The target is a protein containing an AraC/XylS-type helix-turn-helix domain. Its site is a mostly helical, arginine-rich surface that includes a short loop, and the binder is an antibody Fv.

Target sequence: MSERSFVRHYRADTGQTPARAIELIRVESARRLLADSTLPIKRIAAQCGFGSEETLRRSVLRALGVTPQAYRERFASIAQP

Starting design: VH: QVQLQESGPGLVKPSETLSLTCTVSGFSDGSYGTHWVRQAPGKGLEWLGVISIAGIPFYNTPFTSRLTISVDTSKNQFSLKLSSVTAADTAVYYCARPDEPDEEHWGQGTLVTVSS VL: EIVLTQSPDFQSVTPKEKVTITCRASQSVGTYLHWYQQKPDQSPKLLIKHASTLASGIPSRFSGSGSGTDFTLTINSLEAEDAATYYCQQFYGLVQTFGQGTKLEIK

Co-folded model of the target and the binder:
Amino acid sequence: MSERSFVRHYRADTGQTPARAIELIRVESARRLLADSTLPIKRIAAQCGFGSEETLRRSVLRALGVTPQAYRERFASIAQP
Amino acid sequence: QVQLQESGPGLVKPSETLSLTCTVSGFSDGSYGTHWVRQAPGKGLEWLGVISIAGIPFYNTPFTSRLTISVDTSKNQFSLKLSSVTAADTAVYYCARPDEPDEEHWGQGTLVTVSS
Amino acid sequence: EIVLTQSPDFQSVTPKEKVTITCRASQSVGTYLHWYQQKPDQSPKLLIKHASTLASGIPSRFSGSGSGTDFTLTINSLEAEDAATYYCQQFYGLVQTFGQGTKLEIK
């Protein structure tokens, strides 16, 4: 099975590409850290496997519809500095 | 091709609940945030809120007590309910995915008139 | 709430001329700003993403610039089909907002 055929087949079965699926896994990890930790956004990006704070921000914006900081301001369960 | 389409009653009586559905058809990554935007006749665009398949909505401040946005991830369908409507809620209502990396998608809009 | 103020509200323009529309934010929004075009009885259409990135399928006569609080949409050589209302939108804050709109008409 070629890479193109796999990606097409995966997308047909799941409604998203493998790259998008990885992005959503990383966003889910970030979402939990945004709510449940006081880690700086820069540290969350590194821990969740984003290449930069900007990459995290754009991924979170696409997946959740808001920025990481906005998400934290709404959902932080721990007081932020 | 991916299409978004709003549906629901075009006429709603004052004090009742406006209820709309956004149906996504075609191949679509349902993981992007889906936004609700409205436009009163002759007026500008007003952002109502956003939701993704995570099911956590974010609302524009004036609507937090009246607005519910929800998702049925198994059907790739998004719903809007606005309670206690008045004539001020008469508008064209849109659902949209403006943040998709390759192509934005907007529904065609549906006019909802609030009148006795 | 982050308020976006567009200028001008209305402009009557001649084809082939350069048109500039500004959007000022009440606080910095970085580059988290989109520009939309809306023709009568149609849905908004994304023109410019993240302040300066041309959206897919949009003619190269459109461009965007700016960051922070001051943003500009430019139409380098106006076509008749560009008669529309233009909106900026910020998505930096938890609550997203639109500018009041700029209506362009053809003389």

Numbering runs sequentially along each chain. All structures and binding outcomes here are computed predictions, untested by experiment.

## Step 1

With heavy-chain V50->Q and light-chain Y32->D, would the binder hold the target more firmly?

Result: No, it is predicted to hold less firmly. The valine lay against target G65, and the tyrosine hydrogen-bonded to target R57 and touched T67. Losing that packing may hurt, but the variant has no reliable modelled placement.

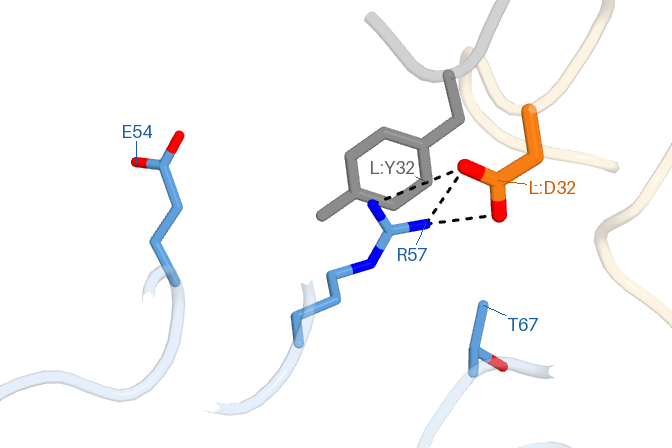
Light-chain Y32->D near target E54, R57 and T67, with the old side chain gray, the new one orange and target residues blue. Dashes in these pictures mark polar contacts in a single prediction; the text follows the consensus of the predictions, so the two can differ.

## Step 2

Do heavy-chain Y32->T and F58->Y, with light-chain Y32->V, make a poorer binder than the best design so far?

Result: Yes, a poorer predicted binder. Heavy-chain Y32 rested on target R20 and R62, and heavy-chain F58 on target V66, Y71, R74 and F75. The edits remove two contacting rings and add a hydroxyl beside a largely nonpolar patch. Any could be responsible, and the new geometry is uncertain.

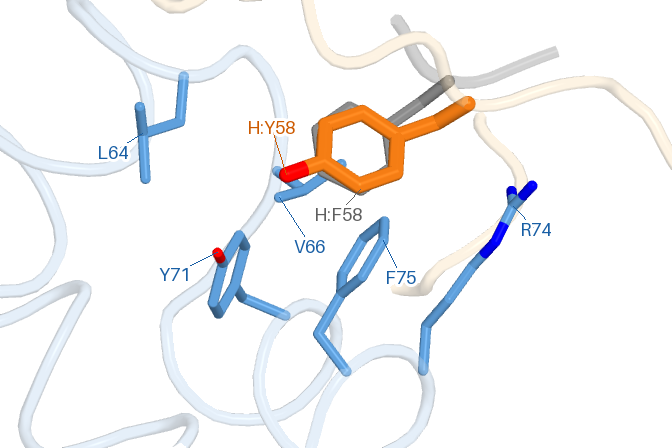
Heavy-chain F58->Y among target L64, V66, Y71, R74 and F75.

## Step 3

What happens to binding with light-chain F91->Y and Y92->D?

Result: It is predicted to go down. In CDR-L3, the phenylalanine packed against target L61, while the original tyrosine only grazed target T67. Added polarity may suit the leucine poorly, though no dependable structure shows this.

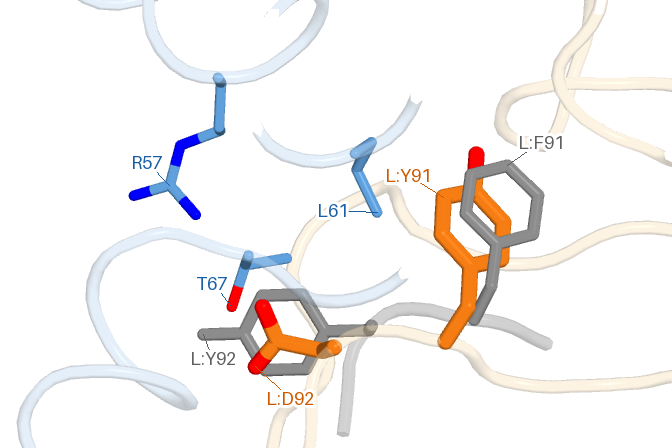
Light-chain F91->Y and Y92->D near target R57, L61 and T67.

## Step 4

Would heavy-chain S52->L, with light-chain H50->T and L94->V, give a firmer hold?

Result: No, the expected hold is weaker. The original residues met target L64, R58 and A70, respectively. Leucine might crowd the first contact while the shorter replacements fall short of the others, but the variant cannot be placed with confidence.

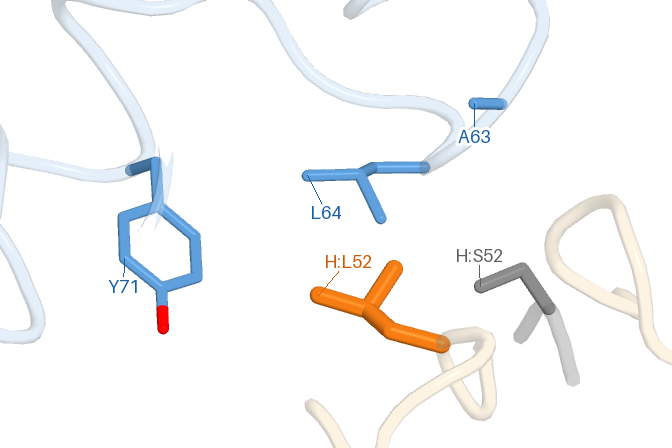
Heavy-chain S52->L beside target A63, L64 and Y71.

## Step 5

Is the variant with heavy-chain I56->Y and D99->Q a poorer binder?

Result: No, it is predicted to be about equivalent. Tyrosine keeps the isoleucine's packing against target R31 and F75, gives up Y71 and adds a hydrogen bond to R31. Glutamine only brushes target R62, where aspartate packed, and light-chain Y32 loses its hydrogen bond to target R57. Gains and losses may cancel. The starting design remains the best design so far.

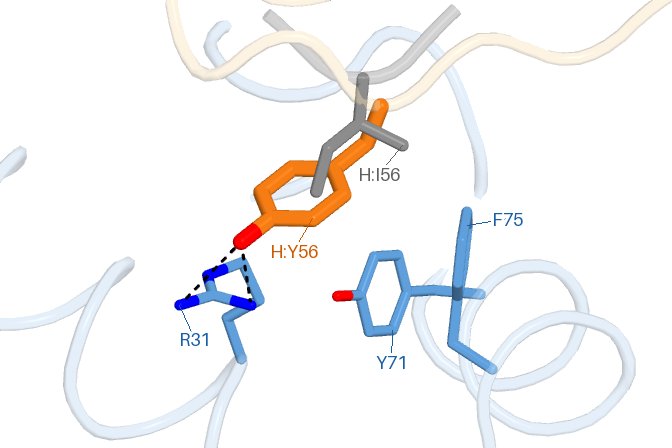
Heavy-chain I56->Y beside target R31, Y71 and F75.

## Step 6

What happens to binding with heavy-chain F58->W and light-chain Y32->S?

Result: Predicted binding falls. Tryptophan may be too bulky for the phenylalanine's place by target V66 and Y71, while serine offers target R57 less surface than tyrosine did. No trustworthy pose emerges, and the two effects cannot be separated.

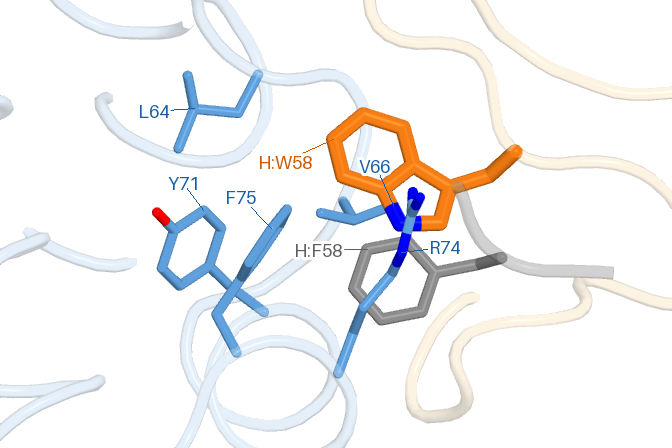
Heavy-chain F58->W among target L64, V66, Y71, R74 and F75.

## Step 7

With heavy-chain D29->A and light-chain Y92->L, would the binder hold on more firmly?

Result: Yes, far more firmly in the prediction, and both edits carry forward. Alanine gives up the aspartate's salt bridge to target R20, but leucine makes a backbone hydrogen bond to target T67, which tyrosine only grazed. Heavy-chain S31 gains a hydrogen bond to target Q16, and heavy-chain I53 bonds backbone to backbone with target A63. The loops may settle better, though neither edit can be credited alone.

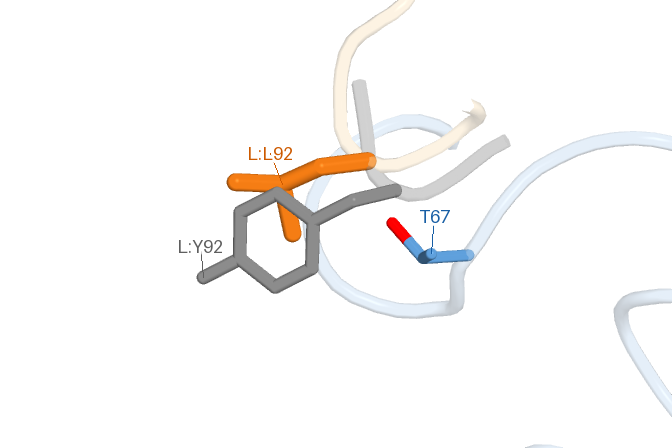
Light-chain Y92->L beside target T67.

## Step 8

Do heavy-chain V50->Y and P57->T make a poorer binder than the best design so far?

Result: Yes, a far poorer predicted binder, with no reliable placement. In CDR-H2, valine touched target G65 and the proline's backbone bonded to target R74. Packing against glycine means lying close to the target's main chain, so a tyrosine ring may not fit.

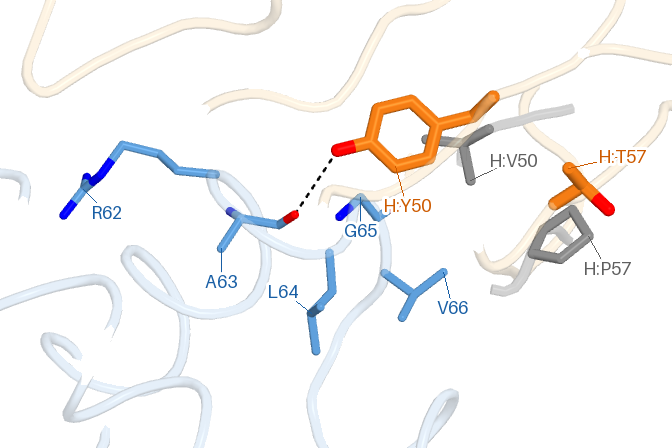
Heavy-chain V50->Y and P57->T with target R62 through V66.

## Step 9

What happens to binding with heavy-chain G30->S and I53->H, plus light-chain Y32->S?

Result: It is predicted to go up, and all three edits are kept. Histidine retains the backbone bond with target A63, adds another hydrogen bond to it and packs against target L24, which heavy-chain S30 now brushes. Light-chain S32 loses the ring's packing but still bonds to target R57. Its presence in an improved design suggests that tryptophan was the larger problem in step 6, though the backgrounds differ.

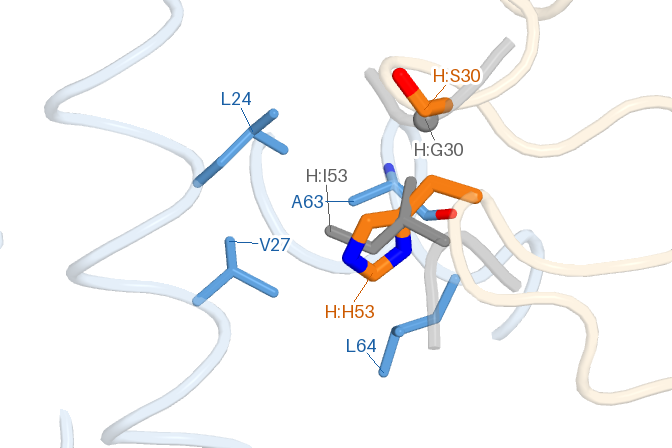
Heavy-chain I53->H and G30->S near target L24, V27, A63 and L64.

## Step 10

Would heavy-chain S52->G and P57->T give a firmer hold?

Result: Yes, the computed hold is firmer, and both edits carry forward. Glycine only skims target A63 and L64, and threonine preserves the backbone bond to target R74. Heavy-chain I56 regains packing on target R31 and Y71, while heavy-chain H53 loses its extra hydrogen bond and heavy-chain V50 leaves target G65. A more flexible CDR-H2 may seat itself better. Threonine's acceptability here also points to heavy-chain V50->Y as the likelier trouble in step 8.

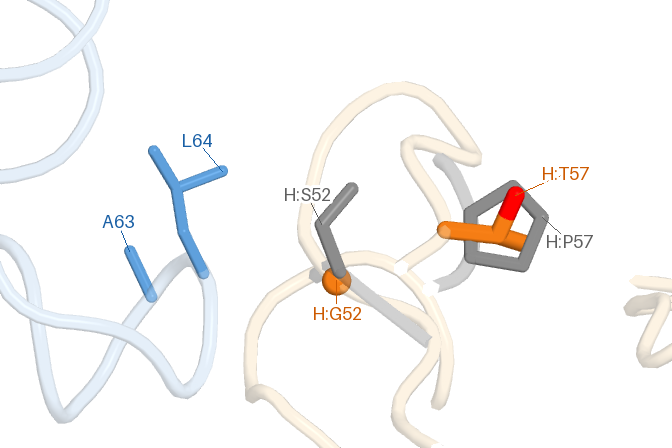
Heavy-chain S52->G and P57->T with target A63 and L64.

## Step 11

Is the variant with heavy-chain S31->D and P101->R, plus light-chain L92->D, a poorer binder?

Result: No, it is modelled as about equivalent and is not kept. Heavy-chain D31 trades the serine's hydrogen bonds for a salt bridge with target R20, but heavy-chain E100 loses its bridge to target R58. The new arginine finds no steady partner, and light-chain D92 keeps the backbone bond to target T67 without packing on Q69. The added charges seem to bring no net benefit.

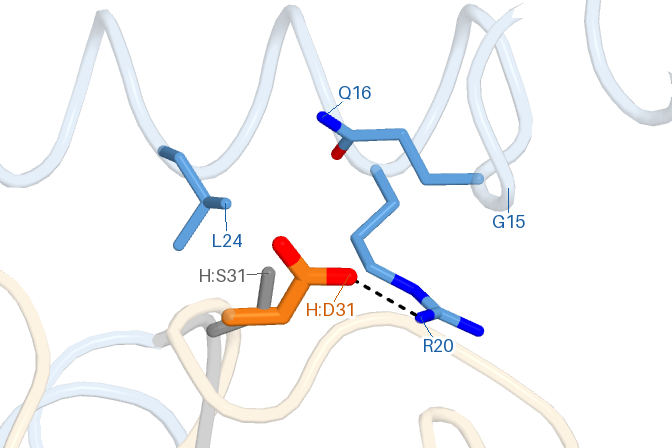
Heavy-chain S31->D near target G15, Q16, R20 and L24.

## Step 12

What happens to binding with heavy-chain H35->L and light-chain Q96->V?

Result: Predicted binding drops sharply. Both original residues met target G65, histidine by packing and glutamine by a hydrogen bond to its backbone, which valine's side chain cannot make. Neither replacement keeps steady contact, the binder shifts, and heavy-chain S31 loses its bonds to target Q16 and R20. The original pair probably helps anchor the target's loop.

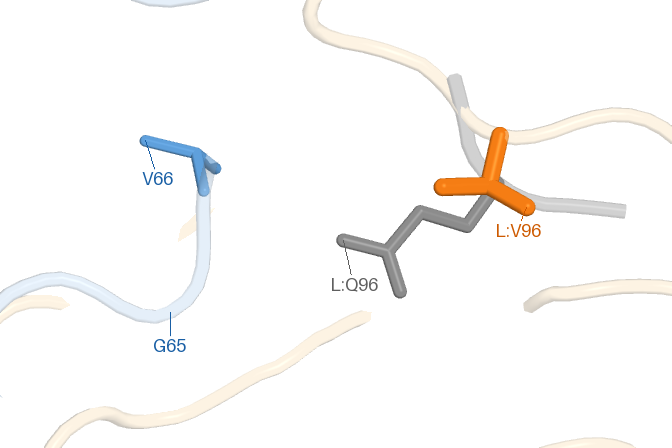
Light-chain Q96->V beside target G65 and V66.

## Step 13

With light-chain T31->F, F91->Y and Q96->S, would the binder hold on more firmly?

Result: No, it is expected to hold far less firmly, and its position is uncertain. Threonine only grazed target R57, but the other edits alter contacts with target L61 and G65. Serine may be too short to replace glutamine's hydrogen bond. Light-chain F91->Y again accompanies a decline, though never tested alone.

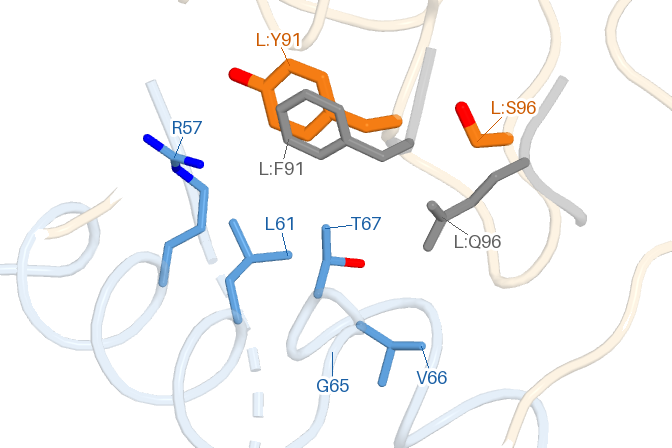
Light-chain F91->Y and Q96->S near target R57, L61 and G65 through T67.

## Step 14

Do heavy-chain G33->S and H53->L, with light-chain S32->N, make a poorer binder?

Result: No, predicted binding is about equal, so the best design so far stands. The new serine bonds to the backbone of target L61 and R62, but loses glycine's bond with A63. Leucine keeps its own backbone bond with target A63 while packing on V27 and L64, and asparagine still bonds to target R57. Preserving most hydrogen bonds may explain the tolerance.

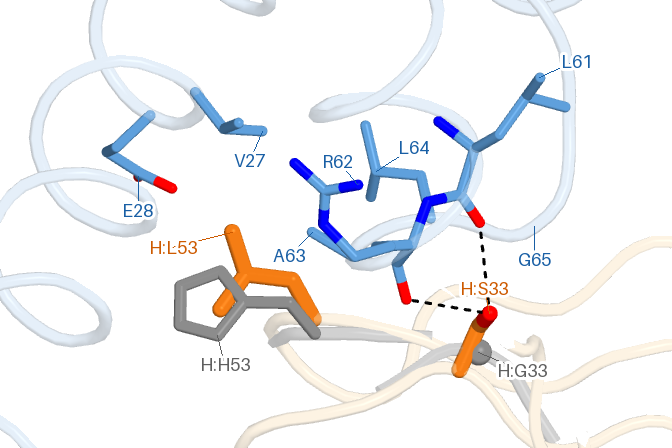
Heavy-chain H53->L and G33->S near target V27, E28 and L61 through G65.

## Step 15

What happens to binding with heavy-chain G33->R and P101->N?

Result: It is predicted to fall steeply, with no dependable pose. Glycine bonded backbone to backbone with target R62 and A63, while proline only brushed R62. A long, positive arginine probably fits poorly so close to an arginine-rich helix, although the asparagine may contribute.

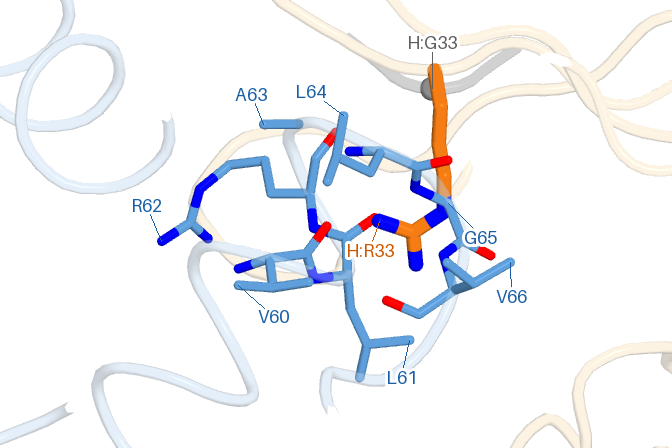
Heavy-chain G33->R, laid onto the earlier design's pose, with target V60 through V66.

## What the target wants

The best design overall comes from step 10 and is predicted to bind far better than the start. It carries heavy-chain D29->A, G30->S, S52->G, I53->H and P57->T, with light-chain Y32->S and Y92->L.

Final design: VH: QVQLQESGPGLVKPSETLSLTCTVSGFSASSYGTHWVRQAPGKGLEWLGVIGHAGITFYNTPFTSRLTISVDTSKNQFSLKLSSVTAADTAVYYCARPDEPDEEHWGQGTLVTVSS VL: EIVLTQSPDFQSVTPKEKVTITCRASQSVGTSLHWYQQKPDQSPKLLIKHASTLASGIPSRFSGSGSGTDFTLTINSLEAEDAATYYCQQFLGLVQTFGQGTKLEIK

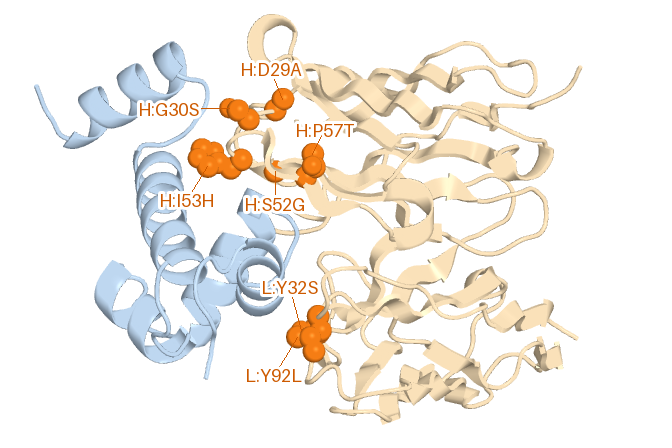
The final complex, with the target pale blue, the binder pale orange and side chains that differ from the start as orange spheres.

The predictions favor close contact with the target's backbone from R62 to T67. Heavy-chain G33 and H53 and light-chain L92 bond to this stretch through their own backbones, while heavy-chain H35 and light-chain Q96 meet target G65. Heavy-chain positions 33 and 52 appear to suit small residues, whereas 53 accepts histidine or leucine.

Around this core, the predictions favor nonpolar packing by heavy-chain I56 and F58 on target Y71 and F75, and by light-chain F91 on target L61. Target R57, R58 and R62 take polar or acidic partners in light-chain S32 and H50 and heavy-chain E100, while heavy-chain S31 and Y32 cover target R20.

Because edits always came in groups, the cautions are inferences: avoid bulk at heavy-chain 33, 50 and 52, substitutes for the phenylalanines at heavy-chain 58 and light-chain 91, and loss of the histidine and glutamine that hold target G65.